# Swapping side chains on a minibinder for a flavin reductase-like protein

The target is a flavin reductase-like domain-containing protein from unclassified Elusimicrobiota, possibly one domain of the full protein: MDDLCRALTGGGAFLVVQDPAGKPNPMTIGWGMVGVVWGMPMMTVLVRPSRFTFGLIERAPRWSVCVPLGKMEKALAYCGSHSGRDCDKLARCKLKAAPGLLPEVSVLEGCDLFYECETVHKNDVLRERLASSVRQQYYPAEDFHTLYFGKILYSYAR

The starting design is a 74-residue minibinder: SSDLDRVELIFEFEFEGERFRVPVPLPRDFVESKDERRVLRKLFEKDGKSYLLSITREGGRIGLEVYNASRFSQ

Predicted complex (target, then binder):
């Protein structure tokens, strides 16, 4: 748990969601939470509606968070700044995907920590409920994130 | 087969007076590597209650811990 927080404040982690054909799409995340909600270990990830992953995670309830501890910095930078809509990020970054332990979940080889999740709730960040300093700093274009709450069905290191 | 990168093991144990039989897919390197401590956690349900099974491999030994995840519903 502490290692996830360090990775997120550093170069980030990969949110991996399959498209409708089962092809994995990685997106770098720099914000997230792990805790206990509704009696379950819970991963919360935030996705802006403008990201290609948004359309994927809206339809695919199962996904993974793959954490490369202190490595893969170029791939993290690339997958955080480029859309899977426009390019094959796996090929461009020479990332290899493998099946996860859950059906319909992919993971990225070479990462150190893995969380395989299933969405149980989502909620939009609401303009009227944000502190004005947070809205001004992170949402000047009013592109508010959706929060996805995924119960963690498997967590492991490799 | 194509699933040779993992091994499914069935963990049988008693917890809070109830017997459990829980199948867990384990990555093959979890099963075969003995050099480092490895941990895998699975969330599962039985009879409407949620449980967390923690499997640790260290020094050639497998340890199990089980928690009733539903008791954190407050």
């Amino acid at each position: 748990m502490d290692d996830l927080c360090r990775a997120l404040t550093g170069g980030g982690a990969f949110l991996v969601v399959q498209d409708p054909a089962g092809k994995p799409n990685p997106m770098t995340i720099g914000w997230g939470m792990v805790g206990v909600v509704w009696g379950m270990p819970m991963m919360t990830v935030l996705v802006r509606p403008s990201r290609f992953t948004f359309g994927l995670i809206e339809r695919a309830p199962r996904w993974s968070v793959c954490v490369p501890l202190g490595k893969m910095e170029k791939a993290l930078a690339y997958c955080g700044s480029h859309s899977g809509r426009d390019c094959d990020k796996l090929a461009r970054c020479k990332l290899k995907a493998a099946p996860g332990l859950l059906p319909e979940v992919s993971v990225l080889e070479g990462c150190d920590l893995f969380y395989e999740c299933e969405t149980v709730h989502k909620n939009d960040v609401l303009r009227e409920r944000l502190a004005s300093s947070v809205r001004q700093q992170y949402y000047p274009a009013e592109d508010f994130h959706t929060l996805y709450f995924g119960k963690i069905l498997y967590s492991y290191a490799r | 087969s194509s699933d040779l990168d993992r091994v499914e093991l069935i963990f049988e144990f008693e917890f809070e007076g109830e017997r459990f039989r829980v199948p867990v897919p384990l990555p093959r390197d979890f099963v075969e590597s003995k050099d480092e401590r490895r941990v895998l956690r699975k969330l599962f349900e039985k009879d409407g209650k949620s449980y967390l099974l923690s499997i640790t491999r260290e020094g050639g030994r497998i340890g199990l811990e089980v928690y009733n995840a539903s008791r954190f519903s407050q």

The site centers on the target's last strand, Lys151 to Ala157, and its terminal Arg158, flanked by Met40 and Pro41 and by a loop carrying Gly100 and Leu101. The binder's third strand pairs with that strand through backbone hydrogen bonds, while its first two strands meet the loop.

All structures and binding effects here are computed, and none has been checked by experiment. Each round applies one or more swaps to the incumbent, the best design so far.

## Round 1: R38K

Arg38, in the binder's third strand, grazes target Ala157 and Arg158. Swapping it for lysine leaves predicted binding about level, so the starting design stays. Lys38 keeps the positive charge and the same faint contacts, which probably explains the tie.

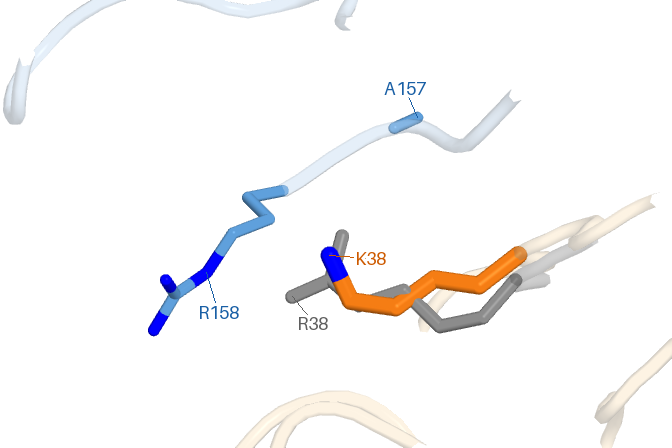
R38K beside target Ala157 and Arg158, with the old side chain in gray, the new one in orange and target residues in blue. Dashes in these pictures mark polar contacts in a single prediction; the text counts only contacts that most of the models share.

## Round 2: L4Y/L43F

Binder loop residue Leu4 has no lasting target contact. Leu43, in the third strand, rests against target Met40, Pro41, Lys151 and Leu153 and pairs with the Leu153 backbone. The variant ties in silico and is set aside.

Tyr4 reaches target Ala98, Glu109 and Arg158 and hydrogen-bonds to the Gly110 backbone, while Phe43 loses Lys151. Why the added contacts bring no gain is unclear.

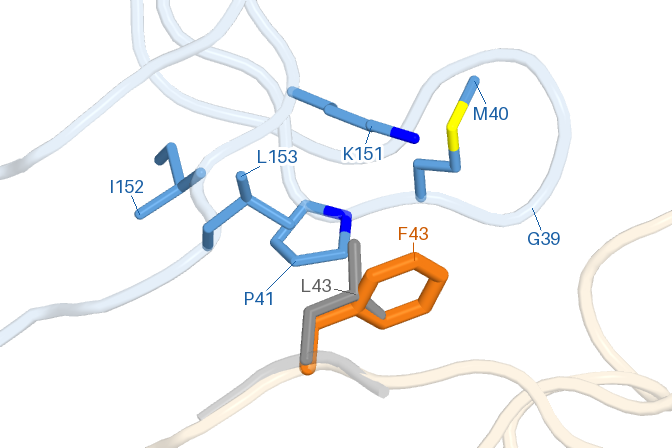
L43F among target Gly39, Met40, Pro41, Lys151, Ile152 and Leu153.

## Round 3: L43F

Now binder Leu43 changes alone, on its patch of target Met40, Pro41, Lys151 and Leu153. Predicted binding holds steady, and the incumbent remains. Phe43 keeps everything but the Lys151 contact, suggesting that this largely nonpolar patch accepts either hydrophobic side chain.

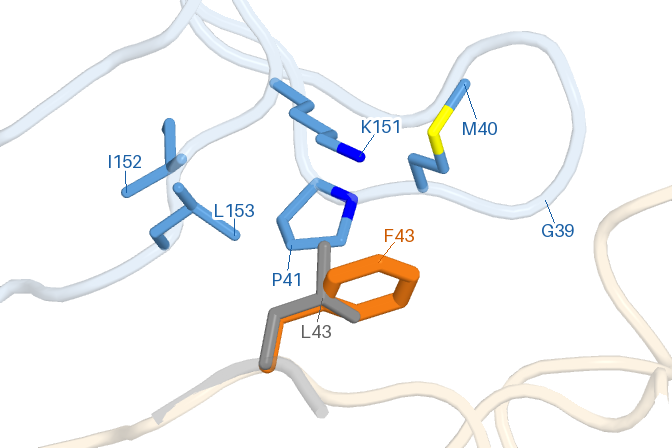
L43F with target Gly39 to Pro41 and Lys151 to Leu153.

## Round 4: R41E/L52I

Binder Arg41 pairs backbone to backbone with target Ser155, and the fourth strand's Leu52 brushes target Pro41. The swaps make no appreciable difference to modeled binding and are dropped. Ile52 sits more fully against Pro41, and Glu41 keeps the Ser155 bond. The charge reversal is probably tolerated because that bond needs only the main chain.

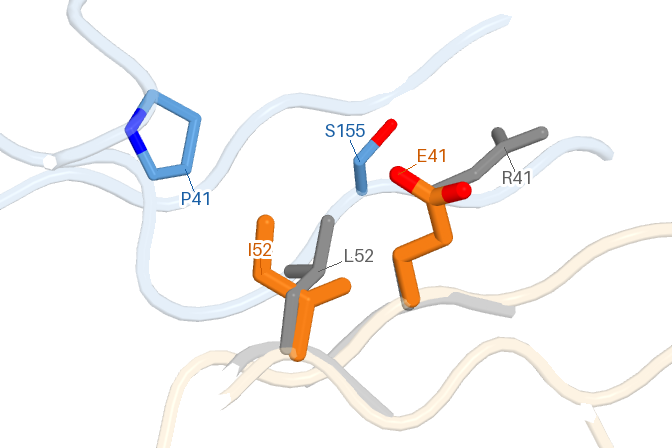
R41E/L52I near target Pro41 and Ser155.

## Round 5: R41L/L43I/A69T

Binder Arg41 and Leu43 hold the backbone of target Ser155 and Leu153, while loop residue Ala69 skims target Gly39. This variant is a far poorer predicted binder and is discarded.

It has no reliable modeled placement, so its contacts cannot be read. Isoleucine branches close to the backbone and may fit position 43 badly, but no single swap can be blamed.

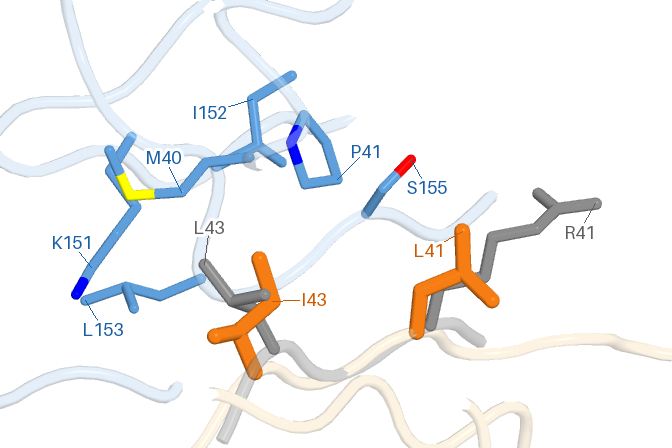
R41L/L43I with target Met40, Pro41, Lys151 to Leu153, and Ser155.

## Round 6: P27Y/S50N

Pro27, in the binder's second strand, lies against target Leu101, Tyr156 and Arg158. Ser50, in its fourth strand, has no regular partner. The pair is predicted to boost binding, and this design becomes the incumbent.

Tyr27 keeps proline's neighbors and adds a hydrogen bond to the backbone of target Pro99. Asn50 just reaches target Met40, and binder Arg6 slips off Leu101. A ring that packs while its hydroxyl anchors it is a plausible source of the gain, though Asn50 may contribute.

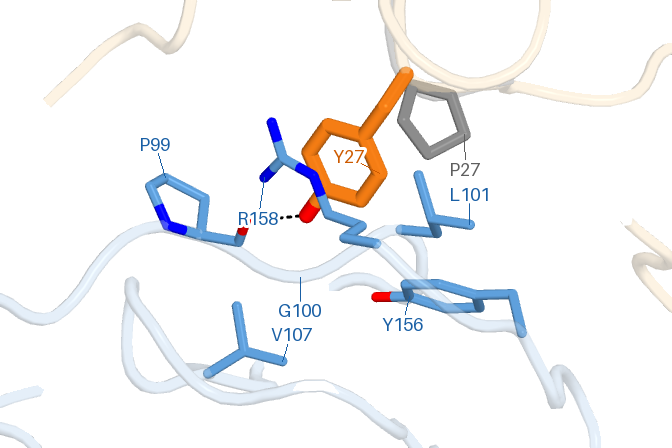
P27Y among target Pro99, Gly100, Leu101, Val107, Tyr156 and Arg158.

## Round 7: R41S

Binder Arg41, the backbone partner of target Ser155, shrinks to serine. The result matches the incumbent in silico and is not kept. The bond survives, again suggesting that this side chain matters little.

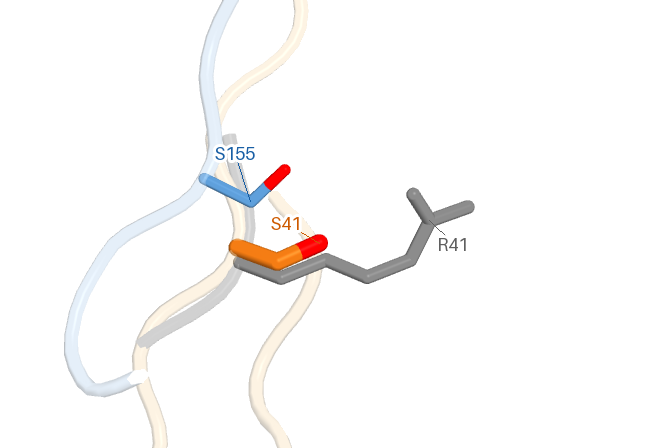
R41S opposite target Ser155.

## Round 8: Y27P/V31F/N50T

Binder Tyr27 bonds to target Pro99 and lies against Leu101, Tyr156 and Arg158. Val31, in the binder's helix, has no stable target contact, and Asn50 grazes target Met40. Together the swaps are predicted to diminish binding sharply, so the incumbent stands.

Pro27 loses Pro99 and Leu101, although binder Arg6 regains the latter. Neither Phe31 nor Thr50 engages the target. Losing tyrosine's anchor is a likely cause, but the other swaps could add to the damage.

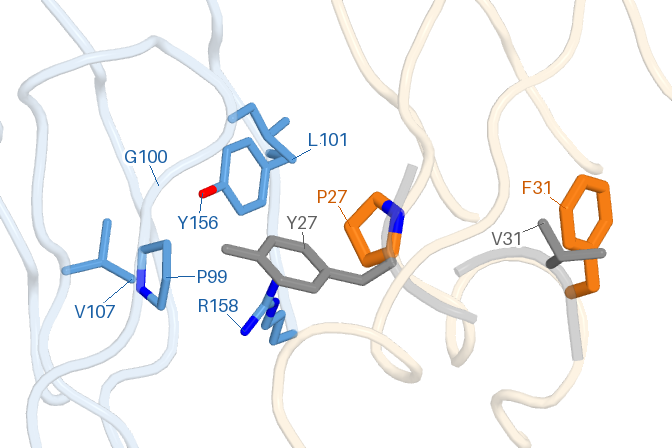
Y27P/V31F with target Pro99 to Leu101, Val107, Tyr156 and Arg158.

## Round 9: D3S/R6A/Y27F

Binder Asp3 sits near a like charge, target Glu109. Binder Arg6 and Tyr27 hydrogen-bond to the target backbone at Gly100 and Pro99, respectively. The variant underperforms in silico and is dropped.

The binder sits differently, with none of the new residues in steady contact. Alanine and phenylalanine side chains cannot donate hydrogen bonds, so the shift may reflect a lost grip on the target loop.

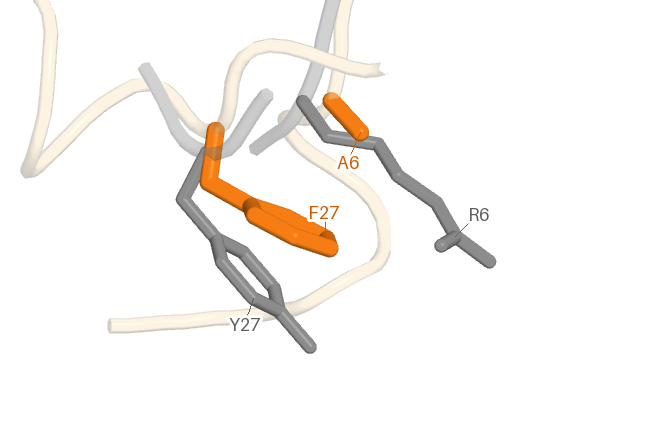
R6A/Y27F, with the old binder superimposed on the new placement and no target residue near enough to draw.

## Round 10: D5T/K42R

Asp5, in a binder loop, forms a salt bridge with target Arg158, and the third strand's Lys42 leans on target Tyr154. The result is a poorer predicted binder, leaving the incumbent in place.

Thr5 loses the bridge, while Arg42 adds a hydrogen bond to Tyr154. Packing shifts elsewhere: binder Leu4, Arg6 and Leu40 gain contacts, while Pro25 loses target Leu101 and Tyr27 loses Arg158. A looser hold on Arg158 may outweigh the additions.

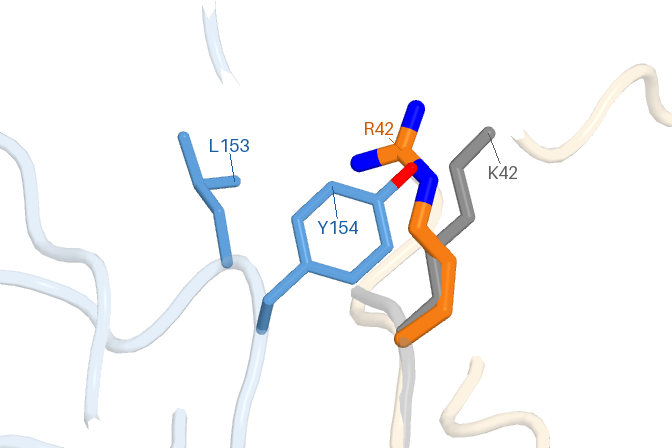
K42R beside target Leu153 and Tyr154.

## Round 11: D3A

Binder Asp3, close to the negative charge of target Glu109, becomes alanine. Predicted binding is essentially unchanged, and Asp3 stays. Ala3 has no consistent contact, and any repulsion it relieves is probably weak.

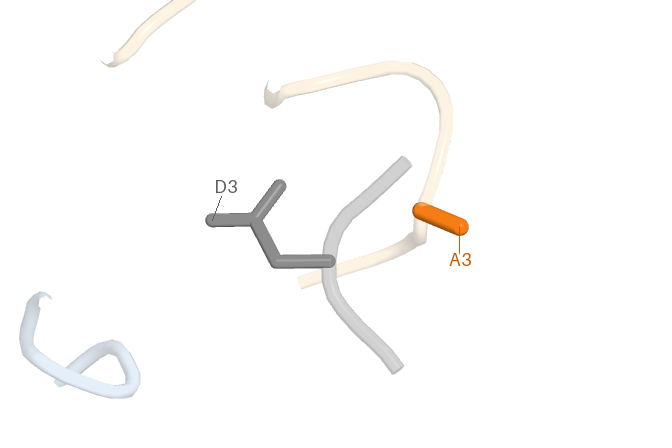
D3A, with the old binder overlaid on the new placement and no target residue within drawing range.

## Round 12: L43F/F72Y

Binder Leu43 occupies the patch around target Pro41 and Leu153, while loop residue Phe72 brushes target Gly39. This pair performs on par with the incumbent in silico and is not adopted.

Phe43 gives up Lys151, and Tyr72 has no lasting contact. Binder Glu45 gains a salt bridge to target Lys151, and Asn50 bonds to the Gly39 backbone. Such polar contacts may only repay the cost of displacing water.

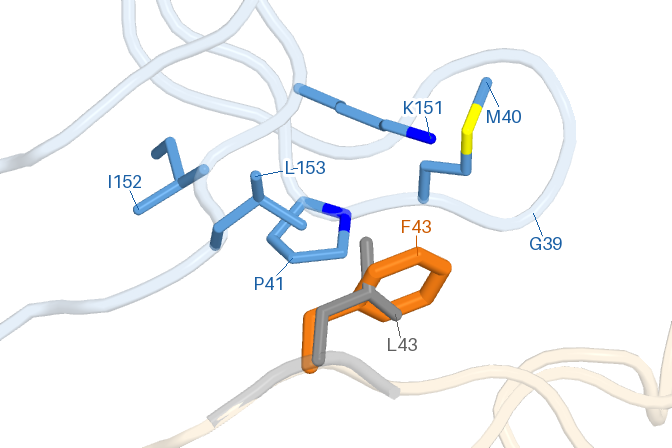
L43F shown against target Gly39 to Pro41 and Lys151 to Leu153.

## Round 13: L4Y

Binder Leu4, which lacks a steady target partner, becomes tyrosine. The variant is a better predicted binder and takes over as incumbent.

Tyr4 settles against target Ala98, Val107, Glu109 and Arg158, hydrogen-bonding to Arg158 and the Gly110 backbone. Binder Asp3 gains a backbone hydrogen bond to Arg158, and Arg6 meets target Pro99 and Leu101. Tyrosine seems to fasten a loose end. In round 2 it lacks the Val107 contact and the Arg158 bond, so its value may depend on the P27Y/S50N background.

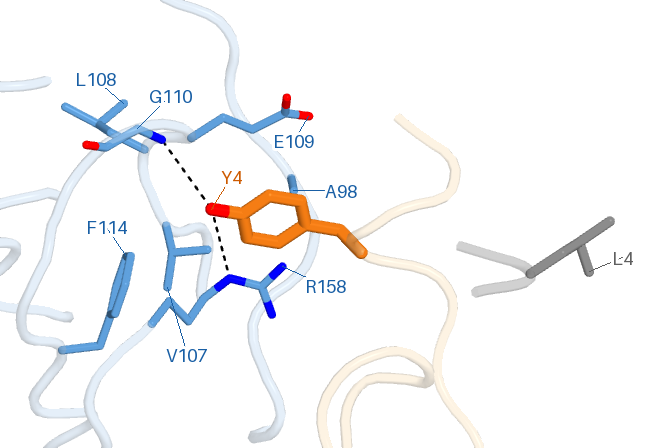
L4Y near target Ala98, Val107 to Gly110, Phe114 and Arg158, with the old binder overlaid on the new placement.

## Round 14: P25V/L43F/A69L

Pro25, in the binder's second strand, touches target Leu101 and Tyr154. Binder Leu43 covers the patch around Leu153, and Ala69 skims target Gly39. The combination outperforms the incumbent in silico, and all three swaps carry forward.

Val25 keeps Leu101 and forms a backbone hydrogen bond to Tyr154, plausibly using the amide hydrogen that proline lacks. Leu69 rests on Gly39, and Phe43 again releases Lys151, which bridges to binder Glu45. Binder Val39 now pairs with the backbone of target Ala157, and binder Leu40 reaches Tyr154. Since L43F alone is neutral earlier, P25V and A69L are the likelier contributors.

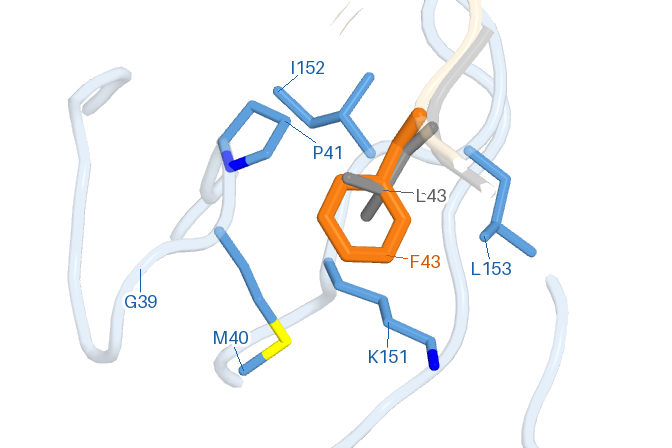
L43F alongside target Gly39 to Pro41 and Lys151 to Leu153.

## Round 15: Y27W/F43V

Binder Tyr27 now hydrogen-bonds to target Tyr156 as well as Pro99, while Phe43 covers target Met40, Pro41 and Leu153. The swaps are predicted to diminish binding greatly, and neither is kept.

Trp27 preserves the packing but loses both hydrogen bonds. Val43 trades Met40 for Lys151, and binder Tyr4 loses its bond to Arg158. The missing hydroxyl, the shorter side chain at 43, or both could be responsible.

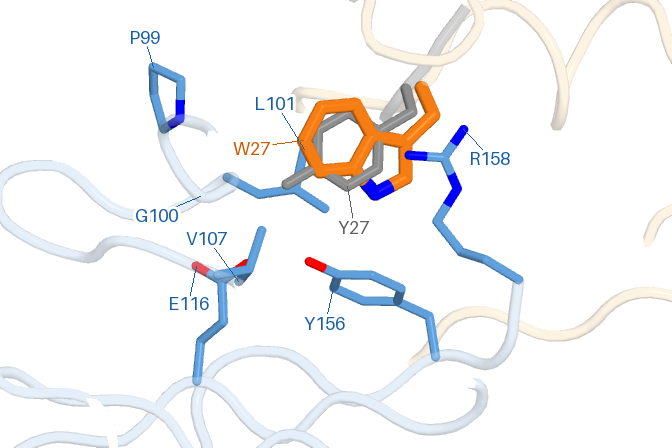
Y27W among target Pro99 to Leu101, Val107, Glu116, Tyr156 and Arg158.

## Round 16: V39M/F43L

Binder Val39 pairs with target Ala157, and Phe43 lies over target Met40, Pro41 and Leu153. The variant is a comparable predicted binder, so the incumbent holds. Both positions keep their backbone bonds, and Leu43 recovers Lys151 as the Glu45 salt bridge disappears. That bridge appears dispensable, and position 39 seems to work mainly through its backbone.

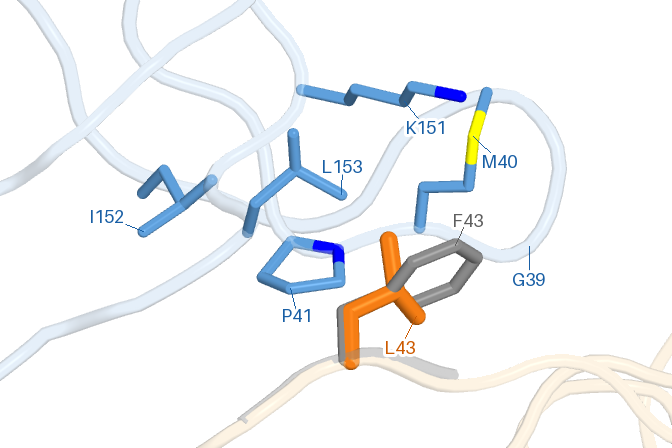
F43L with target Gly39 to Pro41 and Lys151 to Leu153.

## The final design: L4Y/P25V/P27Y/L43F/S50N/A69L

The best design comes from round 14. It is a far better predicted binder than the start, with a confidently modeled interface.

Its sequence is: SSDYDRVELIFEFEFEGERFRVPVVLYRDFVESKDERRVLRKFFEKDGKNYLLSITREGGRIGLEVYNLSRFSQ

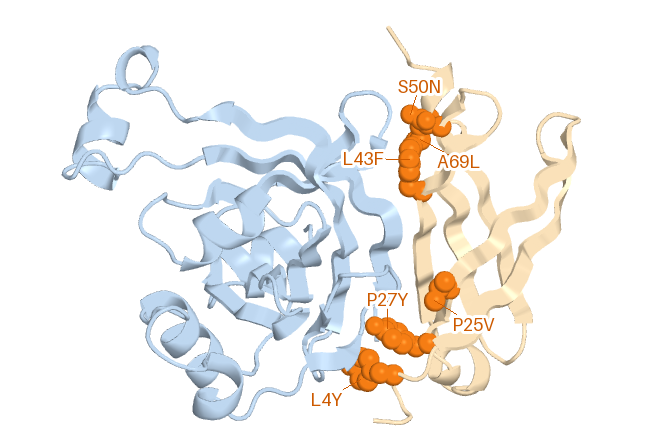
The final complex, with the target in pale blue, the binder in pale orange and side chains that differ from the start as orange spheres.

## What this target wants

The predictions favor a binder strand whose positions 39, 41 and 43 pair with the backbone of target Ala157, Ser155 and Leu153. Side chains at 39 and 41 have some freedom. Position 43 suits leucine or phenylalanine, both of which reach target Met40.

Around that strand, they favor tyrosines at binder positions 4 and 27, each combining ring packing with hydrogen bonds near target Arg158. Valine at 25, leucine at 69 and asparagine at 50 accompany predicted gains, though their separate effects are unknown.

The models argue against replacing binder Tyr27, even with another aromatic, and against isoleucine or valine at 43. They also caution against removing the bond from Arg6 to target Gly100 or the charge of Asp5 near target Arg158. Each of these warnings is an inference from swaps made in combination.